Q: What are the target and the starting design, and how do they fit together?
The target, an archaeal DUF424 family protein or one domain of it: MISVQFHENVVSLCDSELIGKTFEEGKHFLVVSEIFYRGEEMNKKKVIEVLKNAISINLVGKKTIAIALEEGFIQKKDIIHIQGVPHVQIYAF
The starting nanobody: EVQLVESGGGLVEAGGSLRLSCVASGLTLSKYNLAWFRQVPGQEREFVSHIGYNGGYTYYADSVKGRFTISRDNAKNAMYLQMNELKPDDTAVYYCAARKVGKYGSGPGYSADFWGQGTQVTVSS

Folding the sequences together gives this model.
């Protein structure tokens, strides 16, 4: 399942099993905090509708990013990996 | 030819209200996520508000939340910004922007397919 949280200027979408974990590689780290990432559990169809409407997105995890790639919202070059965990940040501001 | 045309700007005293309009020609706004930005000369464009293609997921900058309301009317091919409780700090050129659904830009900053020419809003103290 994918956890979706709506913030004022960004929507976070995260593979639910990653919430609460921290990943670190070199100088980069990814904290998958509950406060930022835990939200409504959504299926693929709902996730696609969220991605259509958002202005800024923060994506974490293989399941979440596979949907965004497959549906054409992001490109492979937008993705960074931290300990094998894919992460995308696209902020309009 | 595609045009986004803002109107409704002007001079208003602090505490007053204005309603901006953005009317499109040459494109169907129902296929676009829409936003308002503003710019003071010599500064970067500042995000003001965003509305999703179906009217959902409205977003506001903290500086305008509670005072400004974005809306859209797809039948009129238009977007609006109701600005209440205006402050001198709201003085700027206001621009509408349209970004096609399903597109996120790479890199920092807002990536829009179309921008309007802008309308001046001036708030006197």
């Amino acid at each position: 399942m994918i956890s979706v949280q709506f913030h004022e200027n960004v929507v976070s979408l995260c593979d639910s099993e990653l919430i609460g974990k921290t990943f670190e590689e070199g100088k980069h780290f990814l904290v998958v905090s509950e406060i930022f990432y835990r939200g409504e559990e959504m299926n693929k169809k709902k996730v696609i509708e969220v991605l259509k409407n958002a202005i800024s997105i923060n994506l974490v995890g293989k399941k979440t990013i596979a949907i965004a790639l497959e549906e054409g919202f992001i490109q492979k070059k937008d993705i960074i990996h931290i300990q094998g965990v894919p992460h995308v940040q696209i902020y309009a501001f | 030819e595609v045009q986004l045309v803002e109107s409704g700007g002007g001079l208003v005293e602090a505490g007053g209200s204005l309603r901006l309009s953005c009317v499109a020609s040459g494109l169907t706004l129902s296929k676009y996520n829409l936003a308002w930005f503003r710019q003071v000369p010599g500064q970067e464009r500042e995000f003001v508000s965003h509305i999703g293609y179906n009217g959902g997921y409205t977003y506001y900058a903290d500086s305008v939340k509670g005072r400004f309301t974005i809306s859209r009317d797809n039948a009129k091919n238009a977007m609006y910004l109701q600005m209440n409780e205006l402050k001198p700090d709201d003085t700027a050129v206001y621009y509408c922007a349209a970004r096609k659904v399903g597109k996120y830009g790479s890199g920092p900053g807002y990536s829009a397919d179309f921008w309007g020419q802008g309308t001046q809003v001036t708030v006197s103290s």

A: Structures and binding outcomes here are all computed, not measured. Numbering runs sequentially along each chain, without an antibody scheme. The nanobody's CDR2 lies against target E49 to I55 and F6 to V11, while CDR3 reaches target K52 to I57, F73, I90 and A92. N33 in CDR1 hydrogen-bonds to the backbone of target K52, and framework F37 and F47 rest on target F93.

Q: What does V to P at position 101 of the nanobody do?

A: This CDR3 valine rests against target K52. The substitution brings a predicted gain and becomes the baseline. Proline keeps the contact, and neighboring G102 gains a backbone hydrogen bond to target K52, though binder Y104 loses some contacts. Proline may stiffen the loop in a useful shape.

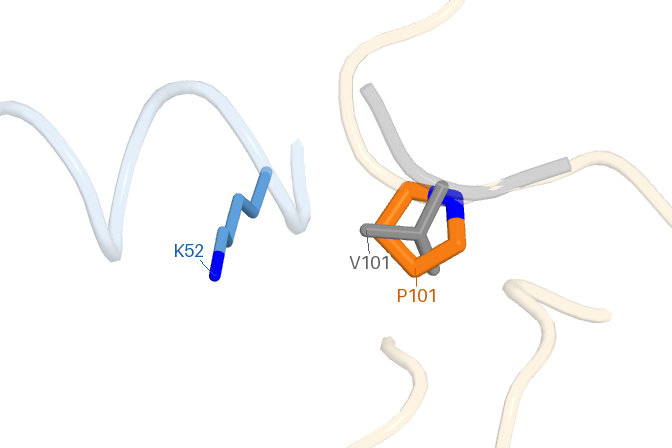
V101P beside target K52, with the old side chain gray, the new one orange and target residues blue. Only one of the repeated predictions is pictured each time, with dashes for its possible hydrogen bonds; some don't hold up in repeat predictions, and the text doesn't count them.

Q: What about N to I at position 54 with Y to F at 104?

A: N54 in CDR2 grazes target E49 and N53. Y104 in CDR3 sits among target A54, I55, I57, F73 and I90, hydrogen-bonding to the backbone of target L51. The pair gives a predicted gain, and both carry forward. Isoleucine packs against target E49 and N53, its backbone bonding to the latter. Phenylalanine gives up the hydrogen bond but keeps the nonpolar contacts. Either substitution could be responsible.

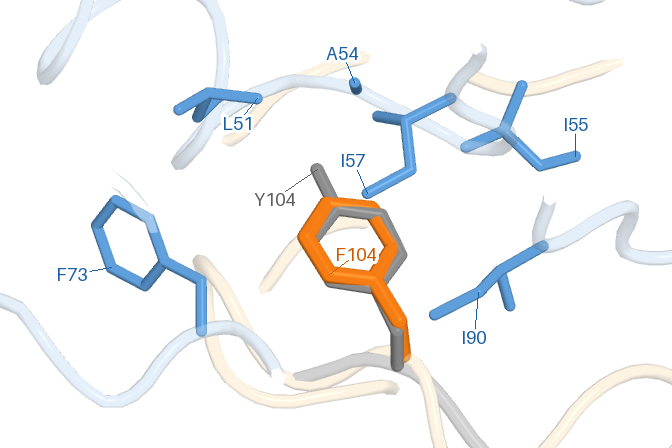
Y104F with target L51, A54, I55, I57, F73 and I90.

Q: And F to I at position 104?

A: The ring occupies that same hydrophobic patch. Replacing it causes a large predicted loss, with no reliable pose. A shorter, branched side chain probably cannot fill the space as a flat ring does.

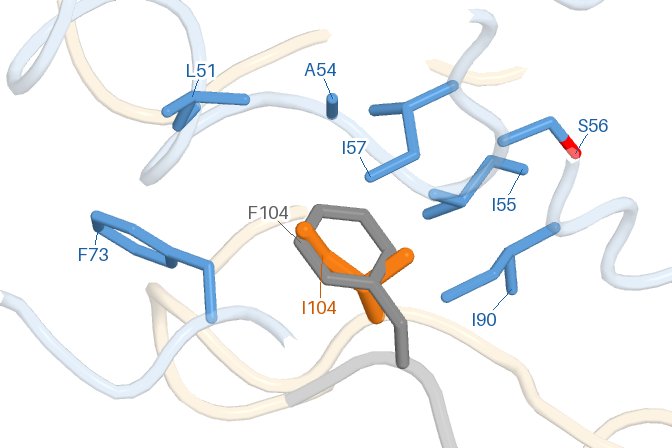
F104I with target I55, I57, F73 and I90.

Q: How does S to T at position 111 fare?

A: This CDR3 serine makes no lasting target contact. The predicted gain is large, so the variant becomes the baseline. Threonine makes none either. Binder H50 and Y59 pick up target A54 and V10 respectively, while binder R99 and Y110 lose hydrogen bonds to the target backbone. The contacts leave the gain unexplained, though the loop may settle differently.

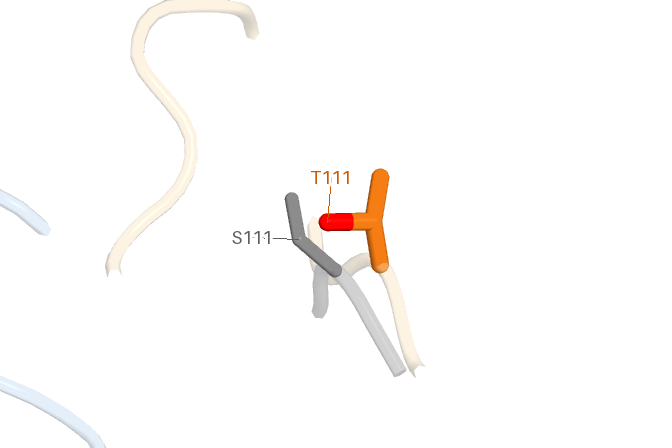
S111T, with no target residue near enough to draw.

Q: Next door, what about Y to T at position 110?

A: The tyrosine lies on target I55 and A92. A large predicted loss follows. Threonine has no stable contact, and binder H50 and Y59 shed some packing. It is probably too short to cover that nonpolar surface.

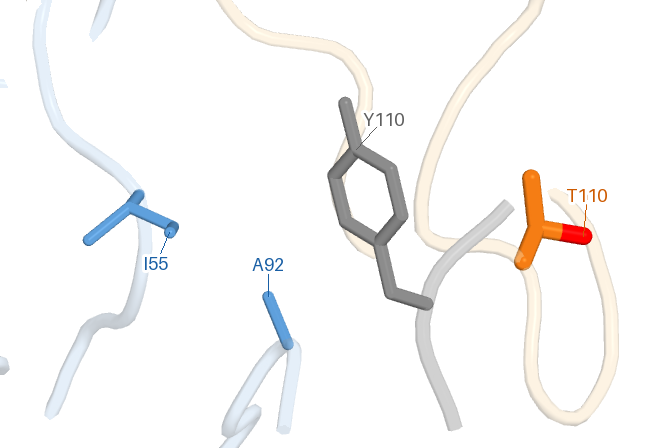
Y110T with target I55 and A92.

Q: What happens with H to Q at position 50?

A: This CDR2 histidine touches target A54 and I55 and hydrogen-bonds to the backbone of target N53. The result is a large predicted loss and no dependable pose. Glutamine can form hydrogen bonds too, so the ring's compact shape may matter.

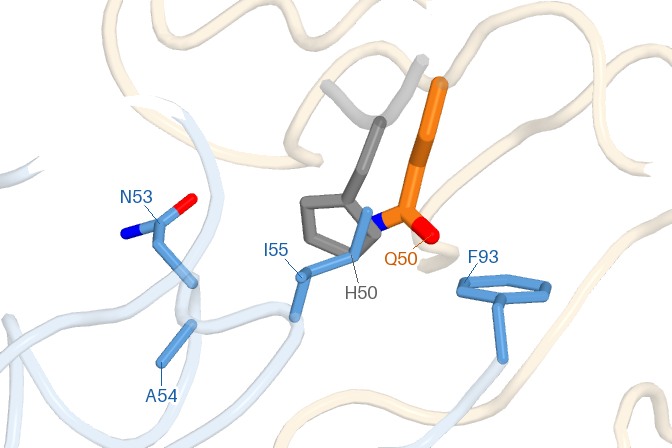
H50Q with target N53, A54, I55 and F93.

Q: And G to M at position 102?

A: The glycine in CDR3 bonds backbone to backbone with target K52. Methionine produces a large predicted loss, leaving the placement uncertain. So close an approach may leave no room for a side chain.

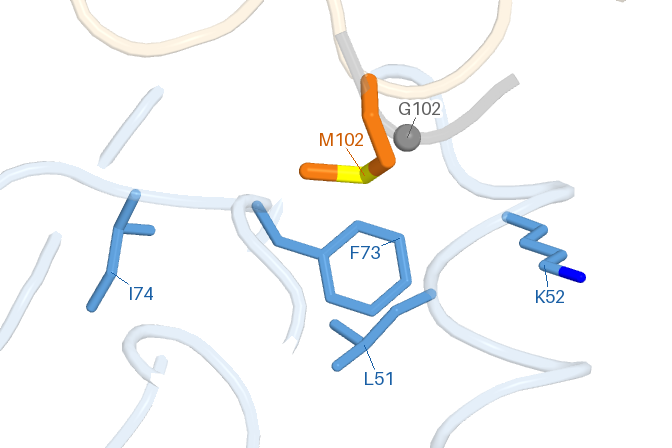
G102M with target L51, K52, F73 and I74.

Q: What about G to R at position 105?

A: This CDR3 glycine only brushes target I90. The variant shows a large predicted loss. Arginine also just brushes it, but binder F104 gains contacts with target L51 and F73 while G102 loses its bond to target K52. The loop may need glycine's flexibility to keep its shape.

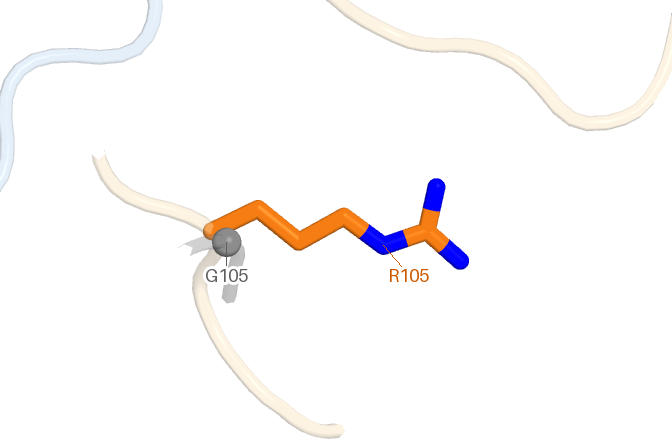
G105R, with no target residue near enough to draw.

Q: How does G to Q at position 102 compare?

A: The baseline glycine supplies the backbone bond to target K52. Glutamine yields a large predicted loss, with no convincing pose. Polar and nonpolar replacements fare alike, suggesting a problem of space or backbone geometry.

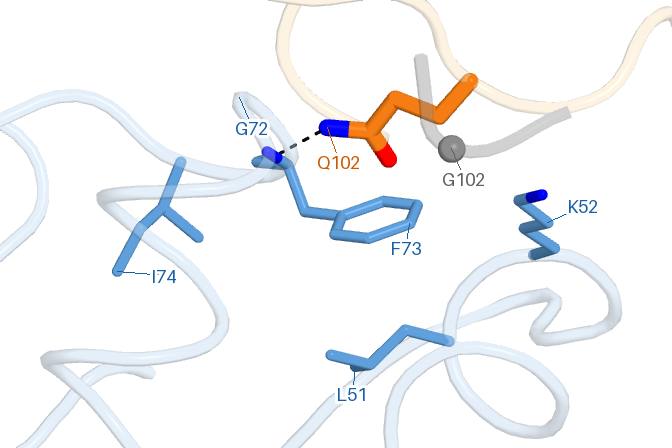
G102Q with target L51, K52, G72 and F73.

Q: What of H to F at position 50 with R to W at 99?

A: H50 contacts target N53, A54 and I55, and R99 in CDR3 skims the latter two. Together the substitutions bring a large predicted loss, and no pose is trustworthy. Phenylalanine cannot make histidine's hydrogen bond and tryptophan may crowd the site, but their effects cannot be separated.

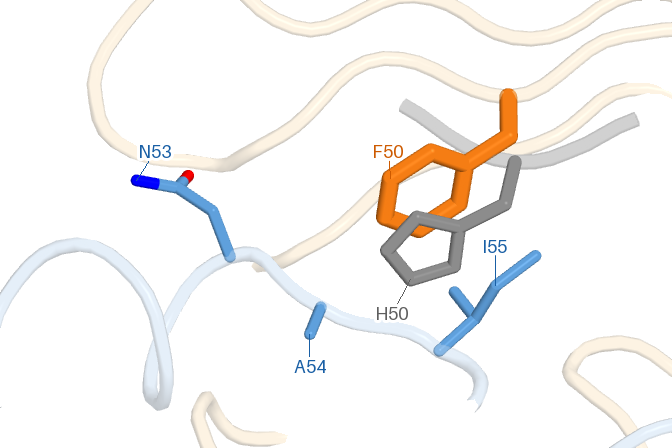
H50F with target N53, A54 and I55.

Q: And R to K alone at position 99?

A: Arginine has only that light contact with target A54 and I55. The predicted loss is large. Lysine makes no lasting contact, and despite new backbone bonds elsewhere, binder G102 loses its bond to target K52. Charge is preserved, so arginine's broad guanidinium group may help organize the loop.

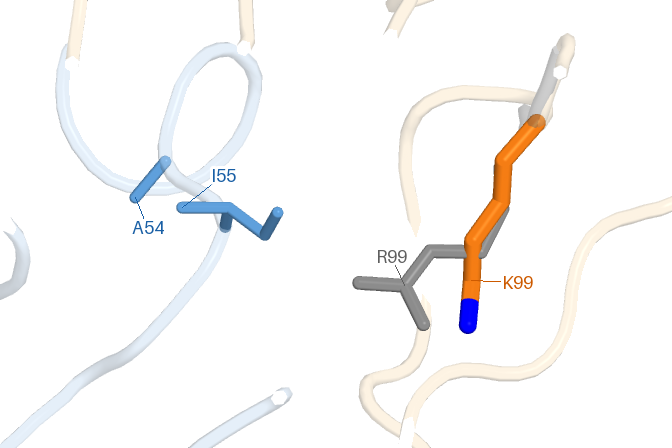
R99K with target A54 and I55.

Q: What about I to N at position 54 with Y to G at 59?

A: I54 rests on target E49 and N53. Y59 in CDR2 spans target E8 to V11, A54 and I55. This variant suffers a large predicted loss. Asparagine hydrogen-bonds to target N53 but lacks isoleucine's packing, and glycine merely grazes target E8 and N9. Lost packing at either position could contribute.

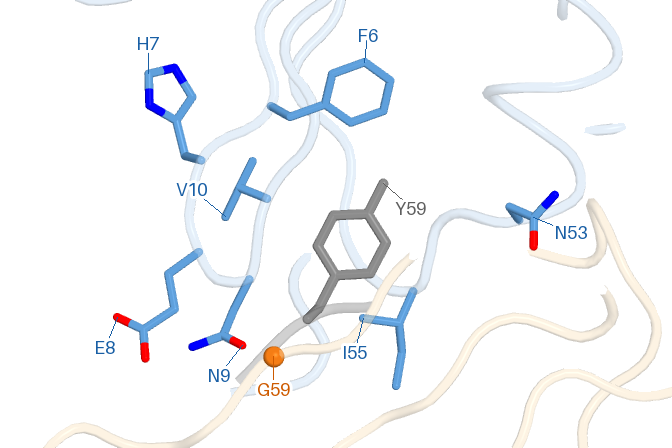
Y59G with target E8, N9, V10 and I55.

Q: What does G to V at position 102 give?

A: Glycine here holds the backbone of target K52. Valine gives a large predicted loss and no reliable pose. Even this smaller side chain seems not to fit, or it disfavors a turn that glycine allows.

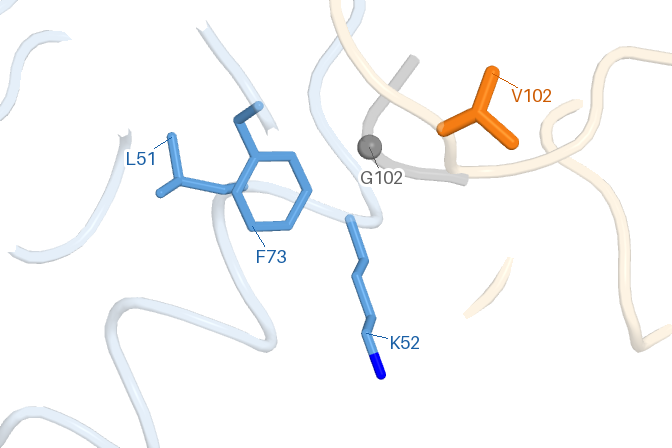
G102V with target L51, K52 and F73.

Q: And N to P at position 33?

A: This CDR1 asparagine bonds to the backbone of target K52 and touches target N53. The outcome is a large predicted loss, with the pose unresolved. Proline cannot donate a hydrogen bond and may also distort the loop.

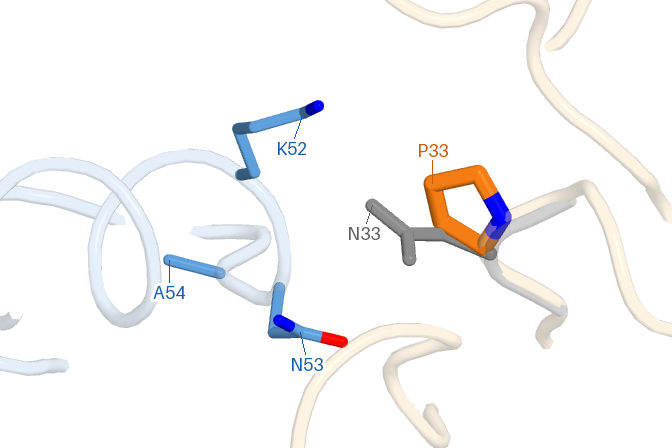
N33P, laid onto the earlier design's pose, with target K52, N53 and A54.

Q: How about I to F at position 54 with Y to R at 59?

A: I54 covers target E49 and N53, and Y59 bridges the target's E8 to V11 stretch and its A54 and I55. A large predicted loss results, without a credible pose. Phenylalanine may be too bulky, or arginine ill-suited to a partly nonpolar surface; neither is isolated.

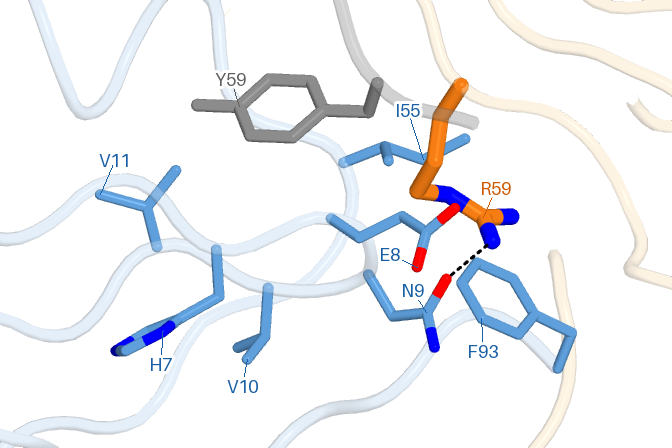
Y59R with target E8, V10, V11 and I55.

Q: And Y to A alone at position 59?

A: The tyrosine makes that same broad bridge. This is a predicted loss, though not a large one. Alanine only skims target E8, N9 and I55, and binder H50 loses target A54. The ring's wide coverage probably accounts for the difference.

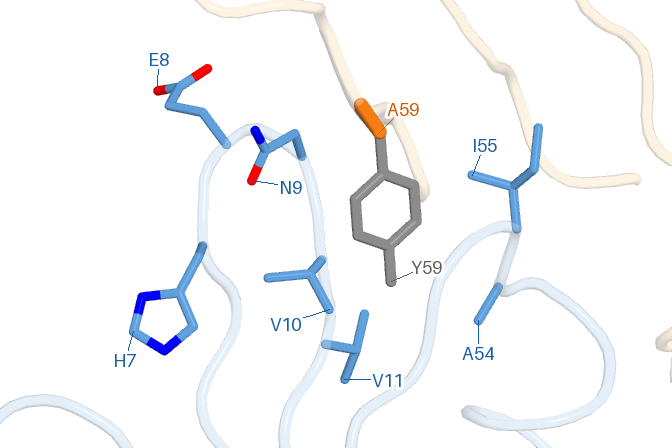
Y59A with target E8, N9, V10, V11 and I55.

Q: What about Y to M at position 57?

A: This CDR2 tyrosine nestles against target F6, E49, V50 and N53 and hydrogen-bonds to E49. Methionine leads to a large predicted loss and no dependable pose. It has neither ring nor hydroxyl, and both may matter on this mixed surface.

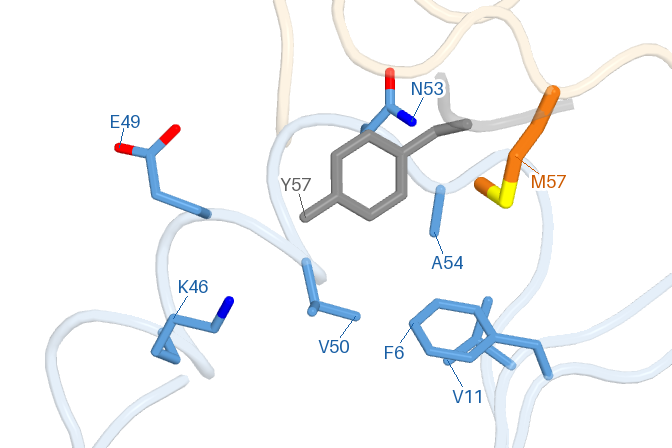
Y57M with target F6, E49, V50 and N53.

Q: Which design comes out best overall?

A: The one carrying V to P at 101, N to I at 54, Y to F at 104 and S to T at 111. It has a confidently modelled interface and a large predicted gain over the start.
Its sequence: EVQLVESGGGLVEAGGSLRLSCVASGLTLSKYNLAWFRQVPGQEREFVSHIGYIGGYTYYADSVKGRFTISRDNAKNAMYLQMNELKPDDTAVYYCAARKPGKFGSGPGYTADFWGQGTQVTVSS

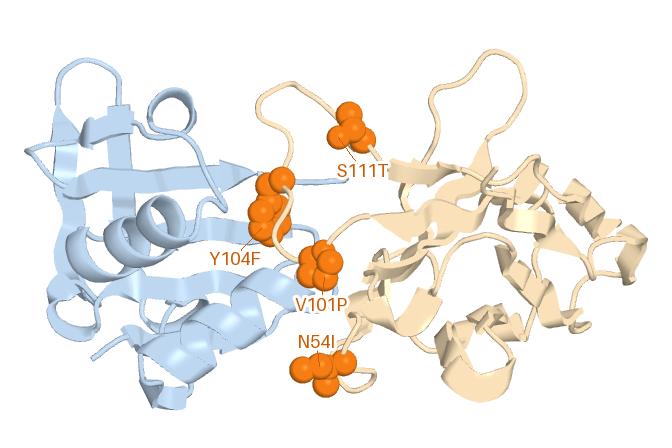
The final complex, with the target pale blue, the binder pale orange and side chains that differ from the start as orange spheres.

Q: So what does this target want from a binder?

A: The predictions favor aromatic rings on its nonpolar surfaces: binder F104 in the patch around target I57, F73 and I90, Y110 on target I55 and A92, Y57 by target F6 and E49, and Y59 across target V10, V11 and I55. They also favor hydrogen bonds to the backbone of target K52 and N53, supplied by binder N33, H50 and G102. Binder I54 adds packing, although its benefit appears only alongside F104.

In CDR3, the predictions favor proline at 101, threonine at 111, arginine at 99 and glycine at 102 and 105, probably for loop shape. They argue against replacing the interface rings with non-aromatic residues, adding side chains at those glycines, putting proline at 33, or assuming that a conservative substitution is harmless.